The target is a CheC-like family protein from Spirochaetales, possibly a single domain of a larger chain.

Target sequence: MDVKIINPFLISCENAFKNMFDMPPQHKDPYLLDPNAGHAWEISGLLGLTGDCNGVVAFRLHKILADKMLERSGIEIVIESEREELAKQLVSEFTNIIAGNAISEIKNRDIQVSPPVVVAGKDHTLSWPKNYPIIGIPFATQYGPFEVDVCFK

The starting design is a 64-residue minibinder: SKEKKEKAYENYKEREKLVDEVFEELLKNASDEDKEKLRERHKRQLKLFKKLYEKRLKYIEKNE

Structure prediction before any mutation:
């Protein structure tokens, strides 16, 4: 596991939450994620890394935090039934932003990000690359926790 | 820096283009009933991405 790749994602999340949403998070100790264990996350944004590093990045959170992020984005929600879709689109784009900012801090490596996808719903499942470690970076905010997970091939 | 801002802009325009392409595909397959709903969602999605882009620029400036 290359620590040089993990730290940029941790820093990217901290800075983005602080500076984009005025919502400075506190990170907790990174851990080895068991992809077969259940989880309680409600929304996951997912994208791939290719190039000098190959892997997958996930951004996982609960609906209440996503709703608060949407509120702080400054978008006006005129039709309430659209809140859920807009929150998913925010999670998608935020995943792209934190990954893009993180890889821009990795010197001397050429890394590309794929377009993100969003998976939502209680008990949704993610497909992880087999036989590669997944590092979870948990965070706390005043509006609930989130986690960024990184899997390097 | 100027380079990070340029990369952010390029990324934003690439995302905008992909959103437009997905929207056009959804529109092709939508019933007449659903088309207006899709257009309104598309407009709001683009507005959201623009607001997030503007916040991303602010983040880059603060961390330079």
């Amino acid at each position: 596991m290359d620590v040089k790749i993990i730290n940029p994602f941790l820093i990217s999340c901290e800075n983005a939450f602080k500076n984009m949403f005025d919502m400075p998070p506190q990170h907790k100790d990174p851990y080895l994620l068991d992809p077969n264990a259940g989880h309680a996350w409600e929304i996951s944004g997912l994208l791939g890394l290719t190039g000098d590093c190959n892997g997958v990045v996930a951004f996982r959170l609960h609906k209440i935090l996503a709703d608060k992020m949407l509120e702080r984005s400054g978008i006006e929600i005129v039709i309430e039934s659209e809140r859920e879709e807009l929150a998913k689109q925010l999670v998608s784009e935020f995943t792209n932003i934190i990954a893009g900012n993180a890889i821009s801090e990795i010197k001397n490596r050429d890394i590309q990000v794929s377009p993100p996808v969003v998976v939502a719903g209680k008990d949704h499942t993610l497909s992880w690359p087999k036989n590669y470690p997944i590092i979870g970076i948990p965070f706390a905010t005043q509006y609930g926790p989130f986690e960024v997970d990184v899997c390097f091939k | 820096s100027k380079e990070k801002k340029e990369k952010a802009y390029e990324n934003y325009k690439e995302r905008e283009k992909l959103v437009d392409e997905v929207f056009e595909e959804l529109l092709k397959n939508a019933s007449d009933e659903d088309k207006e709903k899709l257009r309104e969602r598309h407009k709001r999605q683009l507005k959201l991405f623009k607001k997030l882009y503007e916040k991303r620029l602010k983040y880059i400036e603060k961390n330079e």

The site is mostly helical. On the target, Leu70, Leu86, Leu90 and the loop residue Ile75 offer a hydrophobic patch. Beside it runs a largely polar stretch containing Gln89, Ser92, Glu93, Asn96 and Asn101, with Asn15, Asn19 and Met20 on another helix. The binder's first helix lies by the target's Asn96, Pro115 and Pro116, while its second reaches from the target's Glu82 to Asn19.

All binding outcomes here are computer predictions, and the structures too are modelled rather than measured. Each step changes binder residues in the incumbent, the best design so far, and is compared with it.

What does Lys4Tyr + Leu48Val do to the starting design?

Prediction: The pair is computed to be unfavorable. In the starting design, Lys4 forms a salt bridge with the target's Glu105, and Leu48 nestles among its Leu70, Ile75, Gln89 and Leu90. The variant cannot be placed reliably, so its contacts are unknown. Losing the charge or shortening the hydrophobic side chain could each be responsible.

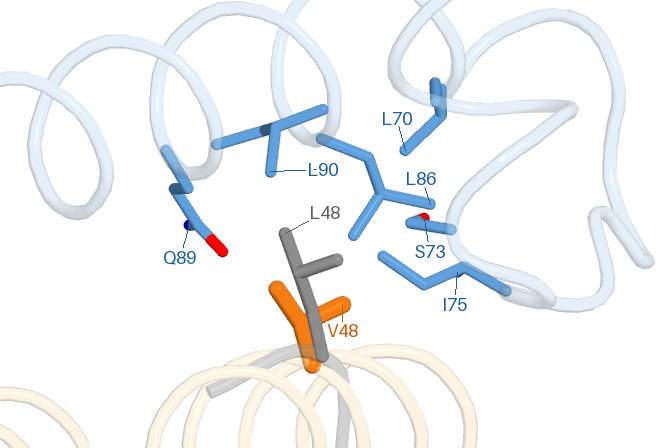
Leu48Val near the target's Leu70, Ile75, Leu86 and Leu90, with the old side chain gray, the new one orange and target residues blue. Each close-up shows one of several predicted models, with close polar atoms joined by dashes; the text counts only contacts that most of the models share.

How does Leu18Ile + Arg56Tyr fare?

Prediction: This is a poorer predicted binder, and the starting design stays. Its Leu18 rests on the target's Pro115, while its Arg56 lies against the target's Ile97 and hydrogen-bonds to Asn101. No dependable model of the variant complex emerges, and this step cannot divide the blame between the changes.

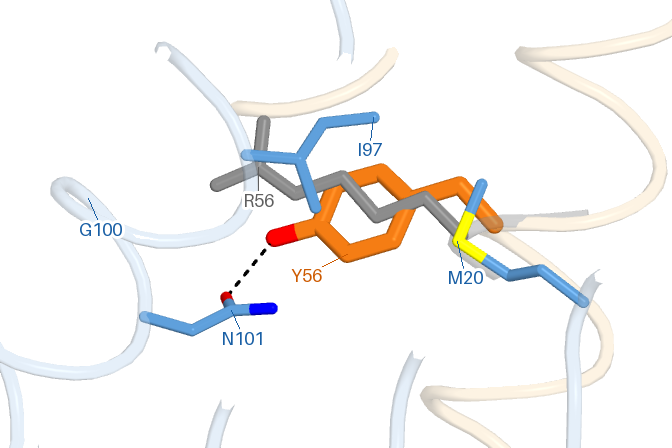
Arg56Tyr with the target's Met20, Ile97, Gly100 and Asn101.

What about Tyr9Glu, in the first helix?

Prediction: The change is predicted to be advantageous, and it is carried forward. Neither tyrosine nor glutamate here touches the target consistently, although the binder's Tyr59 gains a contact with the target's Met20. Glutamate may suit a lysine-rich helix, but the contacts do not really explain the gain.

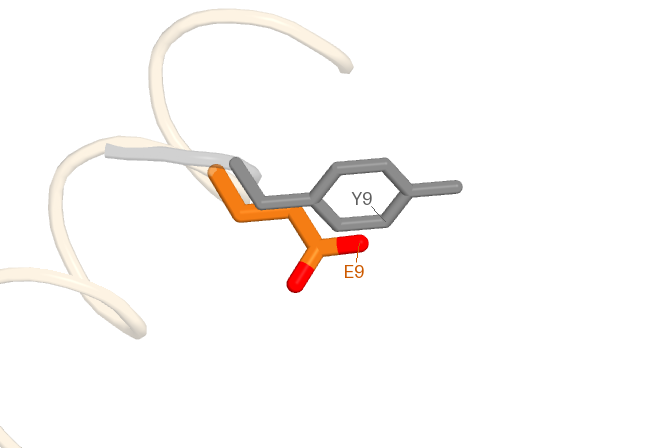
Tyr9Glu, with no target residue close enough to be drawn.

What follows from Phe49Trp + Lys51Met?

Prediction: Together they are computed to be strongly unfavorable. The incumbent's Phe49 lies on the target's Gln89 and Glu93, and its Lys51 on the loop at Gly74 and Ile75. The variant's position on the target is uncertain. The larger ring may not fit, or the lysine may be missed; neither change is tested alone.

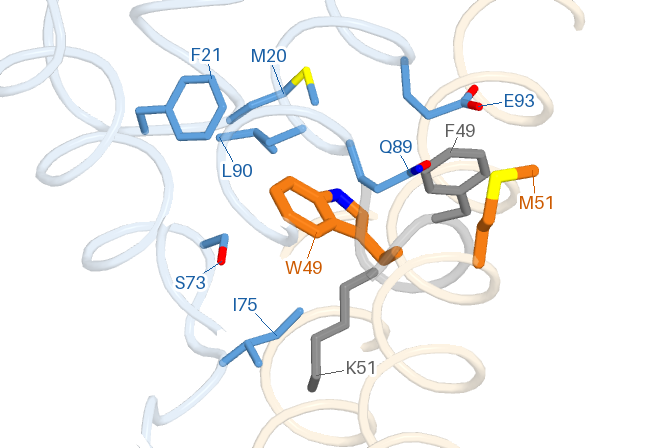
Phe49Trp + Lys51Met near the target's Ser73, Ile75, Gln89 and Glu93.

How does Arg15His compare with the incumbent?

Prediction: It is a better predicted binder and becomes the incumbent. Arg15 makes a salt bridge with the target's Glu93, hydrogen-bonds to Ser92 and leans on Asn96 and Pro116. His15 fits against all of these and hydrogen-bonds to Glu93. The binder's Asn11 also gains a backbone hydrogen bond to the target's Asn96, while Tyr59 loses its contact with the target's Met20. A compact polar ring seems to suit this spot better than a long charged chain.

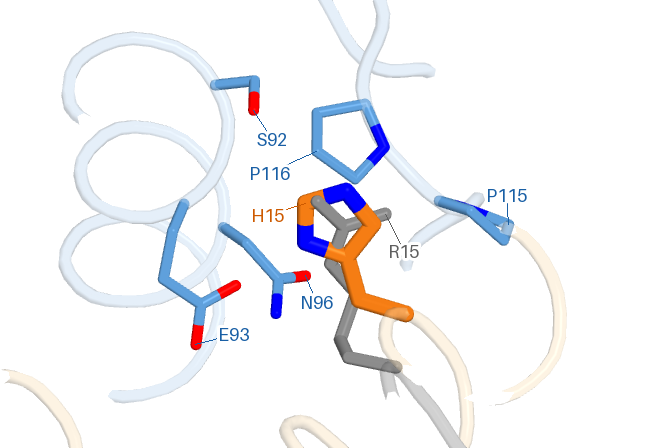
Arg15His among the target's Ser92, Glu93, Asn96 and Pro116.

What is the effect of Asn11Arg + Gln45Glu?

Prediction: The combination is predicted to be severely damaging and is dropped. In the incumbent, Asn11 hydrogen-bonds to the target's Asn96, and Gln45 rests against its Gln89. The variant yields no trustworthy arrangement. Both changes put charge where a neutral amide meets another amide, and the new glutamate could be repelled by this acidic face of the target.

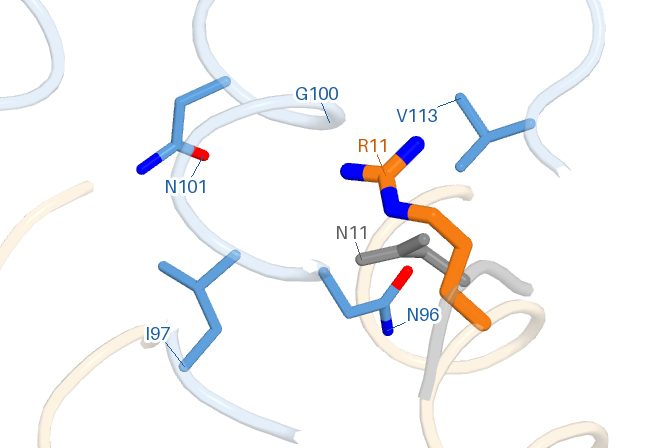
Asn11Arg near the target's Asn96, Ile97 and Val113.

Where does Tyr59Met leave the design?

Prediction: It is predicted to be tolerated, with essentially no change, so the incumbent keeps its tyrosine. Tyr59 touches the target's Asn15 and Asn19, and the flexible methionine reaches Ala16 and Met20 as well. The aromatic ring appears dispensable, but the wider contact brings no computed benefit.

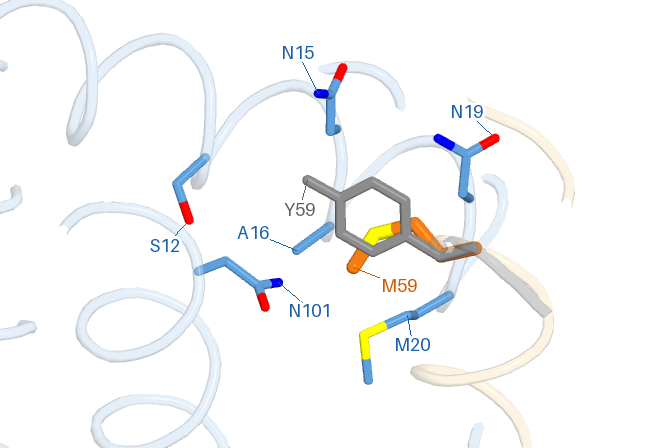
Tyr59Met beside the target's Asn15, Ala16, Asn19 and Met20.

And Gln45Met?

Prediction: This is a much poorer predicted binder. Methionine lies against the target's Gln89 just as glutamine does. Elsewhere, the binder's Asn11 loses its backbone hydrogen bond to the target's Asn96, and Leu52 parts from the target's Met20. The side chains are similar in length, so the amide's ability to hydrogen-bond may be what matters, although this incumbent shows no such bond to Gln89.

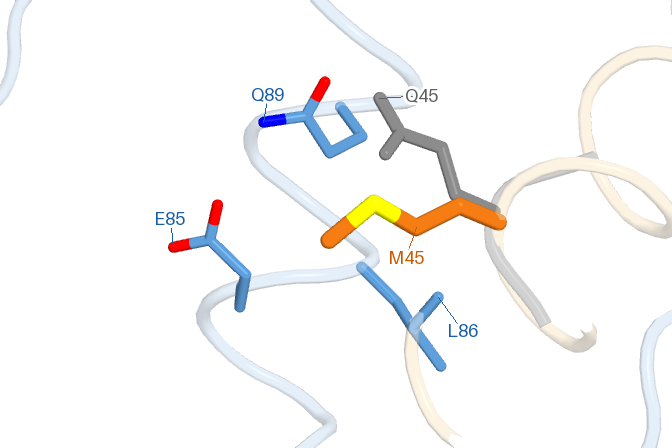
Gln45Met with the target's Glu85, Leu86 and Gln89.

What happens with Leu48Phe?

Prediction: The change is computed to be highly unfavorable. Leu48 sits among the target's Leu70, Ile75, Leu86, Gln89 and Leu90, and with phenylalanine there is no convincing bound model. Both residues are hydrophobic, so the likely problem is shape: a broad, rigid ring may crowd a space that leucine fills well.

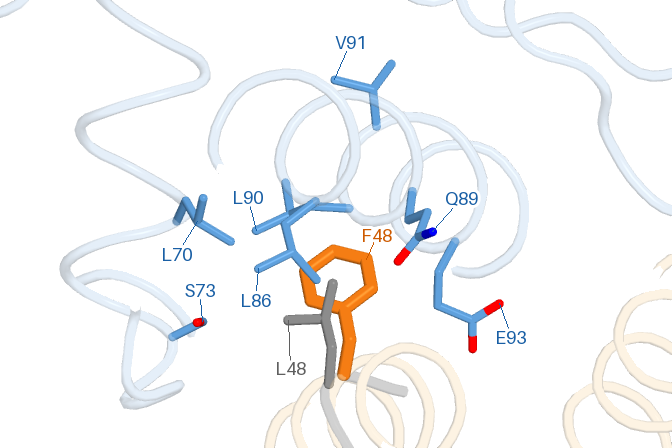
Leu48Phe, laid onto the earlier design's pose, with the target's Leu70, Leu86, Gln89 and Leu90.

How does Tyr59Ile turn out?

Prediction: It is predicted to be very damaging. Like methionine, isoleucine extends the tyrosine's contacts to the target's Ala16 and Met20. The binder's Gln45 and Lys62 gain hydrogen bonds to the target's Gln89 and Asn19, while its Asn11 and Lys55 lose backbone hydrogen bonds with the target's Asn96 and Arg72. Local contacts do not explain the difference from methionine, though branching close to the backbone may shift how the helix sits.

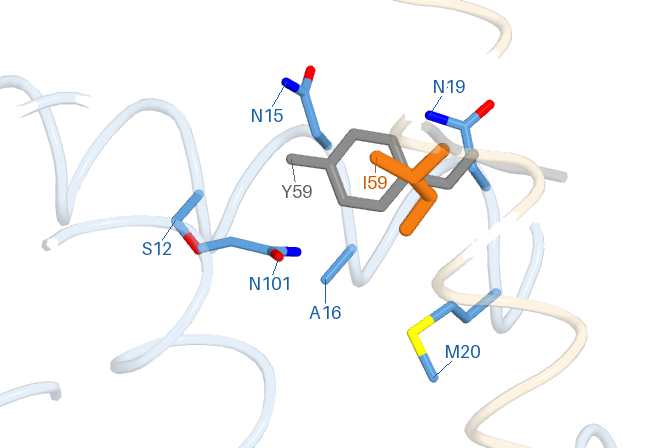
Tyr59Ile beside the target's Asn15, Ala16, Asn19 and Met20.

What comes of Lys47Leu + Tyr59Met?

Prediction: The pair is computed to be favorable, and both changes enter the incumbent. Leu47 touches the target's Ile75, as the lysine does, and Met59 again spreads across the target's Asn15, Ala16, Asn19 and Met20. Since Tyr59Met alone is neutral, the gain probably comes from Leu47 or from the combination. Leucine is plausibly a better neighbor for a hydrophobic isoleucine than charged lysine is.

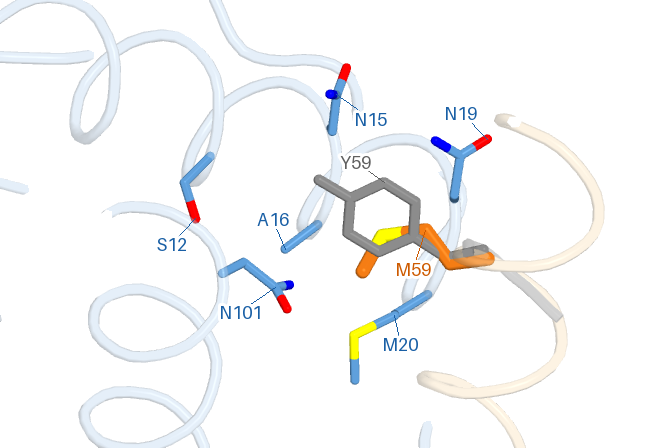
Tyr59Met with the target's Asn15, Ala16, Asn19 and Met20.

How does Gln45Met behave in this incumbent?

Prediction: Once again it gives a far poorer predicted binder. Here Gln45 both touches and hydrogen-bonds to the target's Gln89, and methionine keeps only the touch. The same result in two backgrounds supports the idea that this position needs its polar amide.

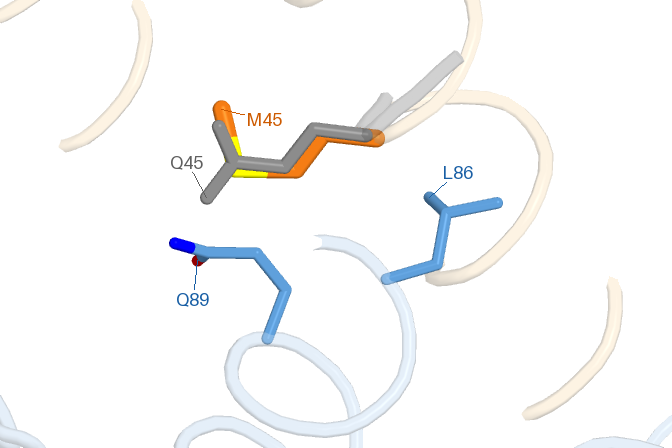
Gln45Met next to the target's Leu86 and Gln89.

What does His15Leu do?

Prediction: The change is predicted to be severely damaging. His15 fits against the target's Ser92, Glu93 and Pro116 and hydrogen-bonds to Glu93, whereas the leucine variant has no well-defined placement. Arginine and histidine can both donate hydrogen bonds and leucine's side chain cannot, which suggests that the target's Glu93 needs a polar partner.

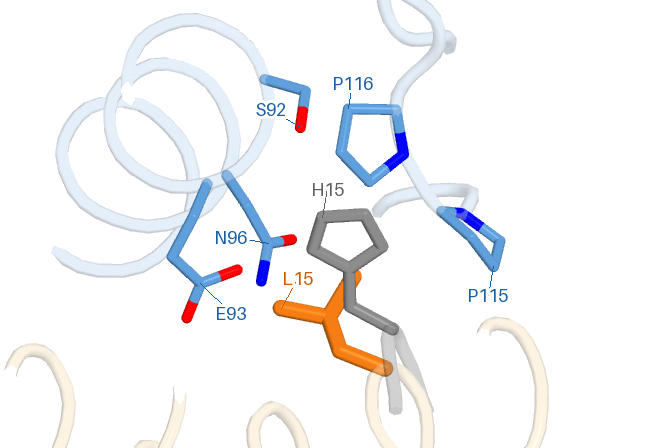
His15Leu, laid onto the earlier design's pose, near the target's Ser92, Glu93 and Pro116.

What about Asn11Arg on its own?

Prediction: It is computed to be strongly unfavorable. Arginine still hydrogen-bonds to the target's Asn96 and reaches Val113, but the asparagine's backbone hydrogen bond with Asn96 is gone. The binder's His15 and Leu48 also lose touch with the target's Ser92 and Leu70, respectively. The longer side chain may push the binder out of its close fit, which could also account for the earlier result with Gln45Glu.

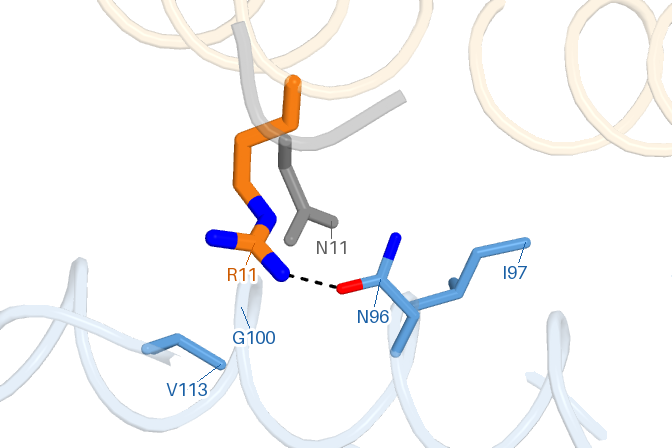
Asn11Arg with the target's Asn96, Ile97, Gly100 and Val113.

How does His15Leu + Arg41Ala fare?

Prediction: This is a much poorer predicted binder, and the incumbent stands. The changes remove the histidine that bonds to the target's Glu93 and the arginine that lies against its Glu85, and the resulting complex cannot be modelled with confidence. His15Leu is very damaging alone, so little can be learned about Arg41Ala except that it offers no rescue.

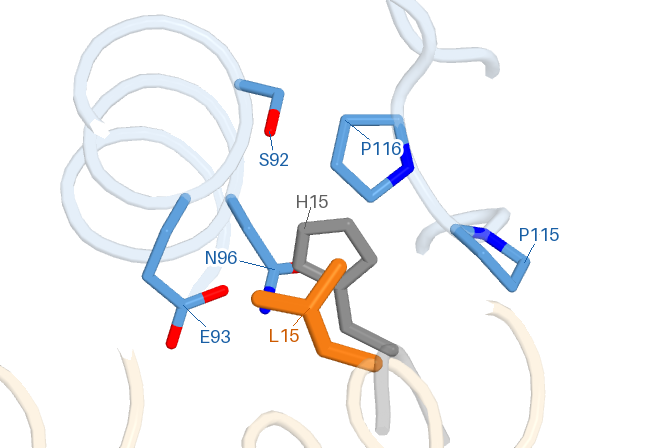
His15Leu, overlaid on the earlier design's pose, with the target's Ser92, Glu93, Asn96 and Pro116.

What results from Leu48Val + Lys51Leu?

Prediction: The pair is predicted to be heavily damaging. Val48 keeps the target's Leu86 and Leu90 but no longer reaches Leu70, Ile75 or Gln89. Leu51 keeps the target's Ile75 and loses Gly74. New contacts from the binder's Leu52 to the target's Phe94 and Ile97, and a hydrogen bond from Lys62 to the target's Asn19, do not compensate. Valine probably underfills the hydrophobic patch, though it is never tested alone.

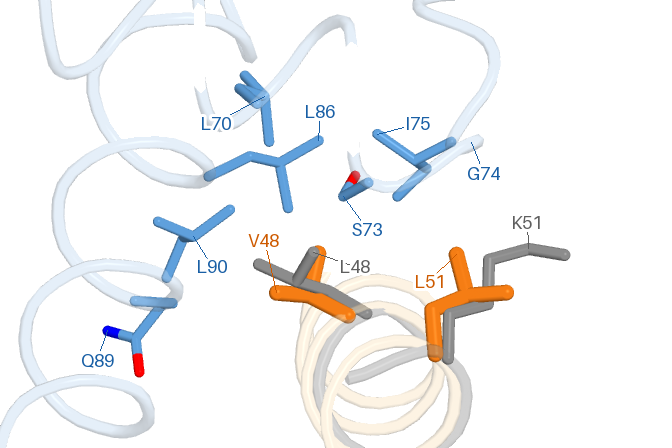
Leu48Val + Lys51Leu among the target's Leu70, Gly74, Ile75, Leu86 and Leu90.

What is the effect of Arg56Tyr alone?

Prediction: The change is computed to be unfavorable. Tyrosine preserves arginine's contact with the target's Ile97 and hydrogen bond to Asn101, and also lies against Met20 and Asn101. The binder's Lys4 and Lys62 gain hydrogen bonds to the target's Asn101 and Asn19, but its Asn11 loses one to the target's Asn96. That loss, or the missing positive charge near an acidic surface, may outweigh the additions.

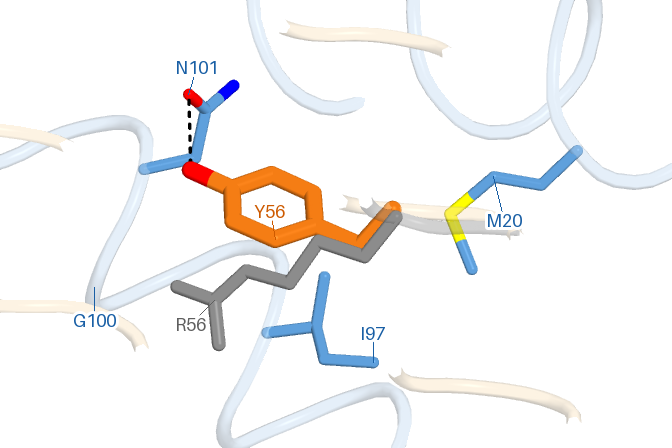
Arg56Tyr beside the target's Met20, Ile97 and Asn101.

How does Lys51Thr + Arg56Met compare?

Prediction: It is a far poorer predicted binder. Thr51 only grazes the target's Ser73 and Ile75, where lysine lies along Gly74 and Ile75. Met56 keeps the target's Ile97 but cannot hydrogen-bond to Asn101. The binder's His15 trades the target's Ser92 for contact and a hydrogen bond with Asn96, Asn11 loses its backbone bond to that same residue, and Arg44 leaves the target's Ile75. Both changes remove a long, positive side chain, and either may be responsible.

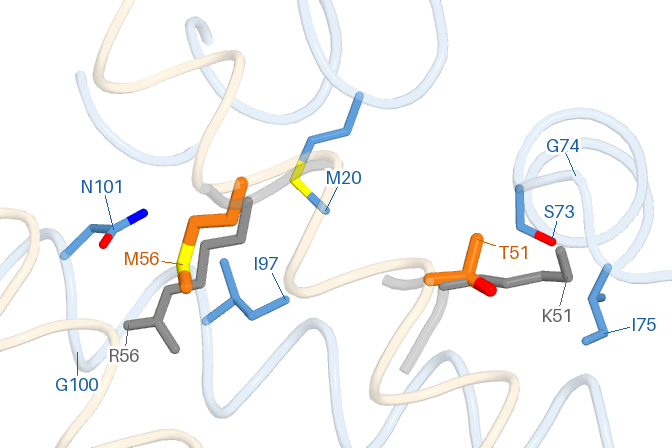
Lys51Thr + Arg56Met near the target's Ser73, Gly74, Ile75, Ile97 and Asn101.

The best design overall carries Tyr9Glu + Arg15His + Lys47Leu + Tyr59Met. It is a much better predicted binder than the start, with a confidently modelled interface.

Final sequence: SKEKKEKAEENYKEHEKLVDEVFEELLKNASDEDKEKLRERHKRQLLLFKKLYEKRLKMIEKNE

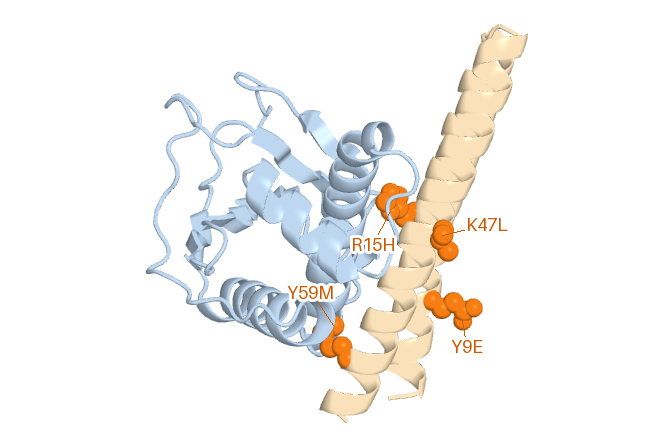
The whole final complex, with the target pale blue, the binder pale orange and the side chains that differ from the start as orange spheres.

What does this target want from a binder?

The predictions favor a fitted hydrophobic core with specific polar partners beside it. The binder's Leu48 fills the patch formed by the target's Leu70, Ile75, Leu86 and Leu90, flanked by Leu47, Phe49 and Leu52. On the polar stretch, they favor a small amide at binder position 11 for the target's Asn96, histidine at 15 for Glu93, glutamine at 45 for Gln89 and arginine at 56 for Ile97 and Asn101.

Around the edge, the binder's Lys4 and Arg44 pair with the target's Glu105 and Glu82, Lys51 lies along its loop, and Lys55 bonds to its backbone at Met20 and Arg72, though none of these is tested alone. Binder position 59 accepts methionine or tyrosine, and glutamate is preferred to tyrosine at 9, away from the interface.

The predictions argue against hydrophobic replacements at binder positions 15 and 45, arginine at 11, tyrosine at 56, isoleucine at 59, and phenylalanine or probably valine at 48. Touching more of the target does not by itself improve predicted binding; side chains that fit their space and preserve the hydrogen bonds around them tend to fare best.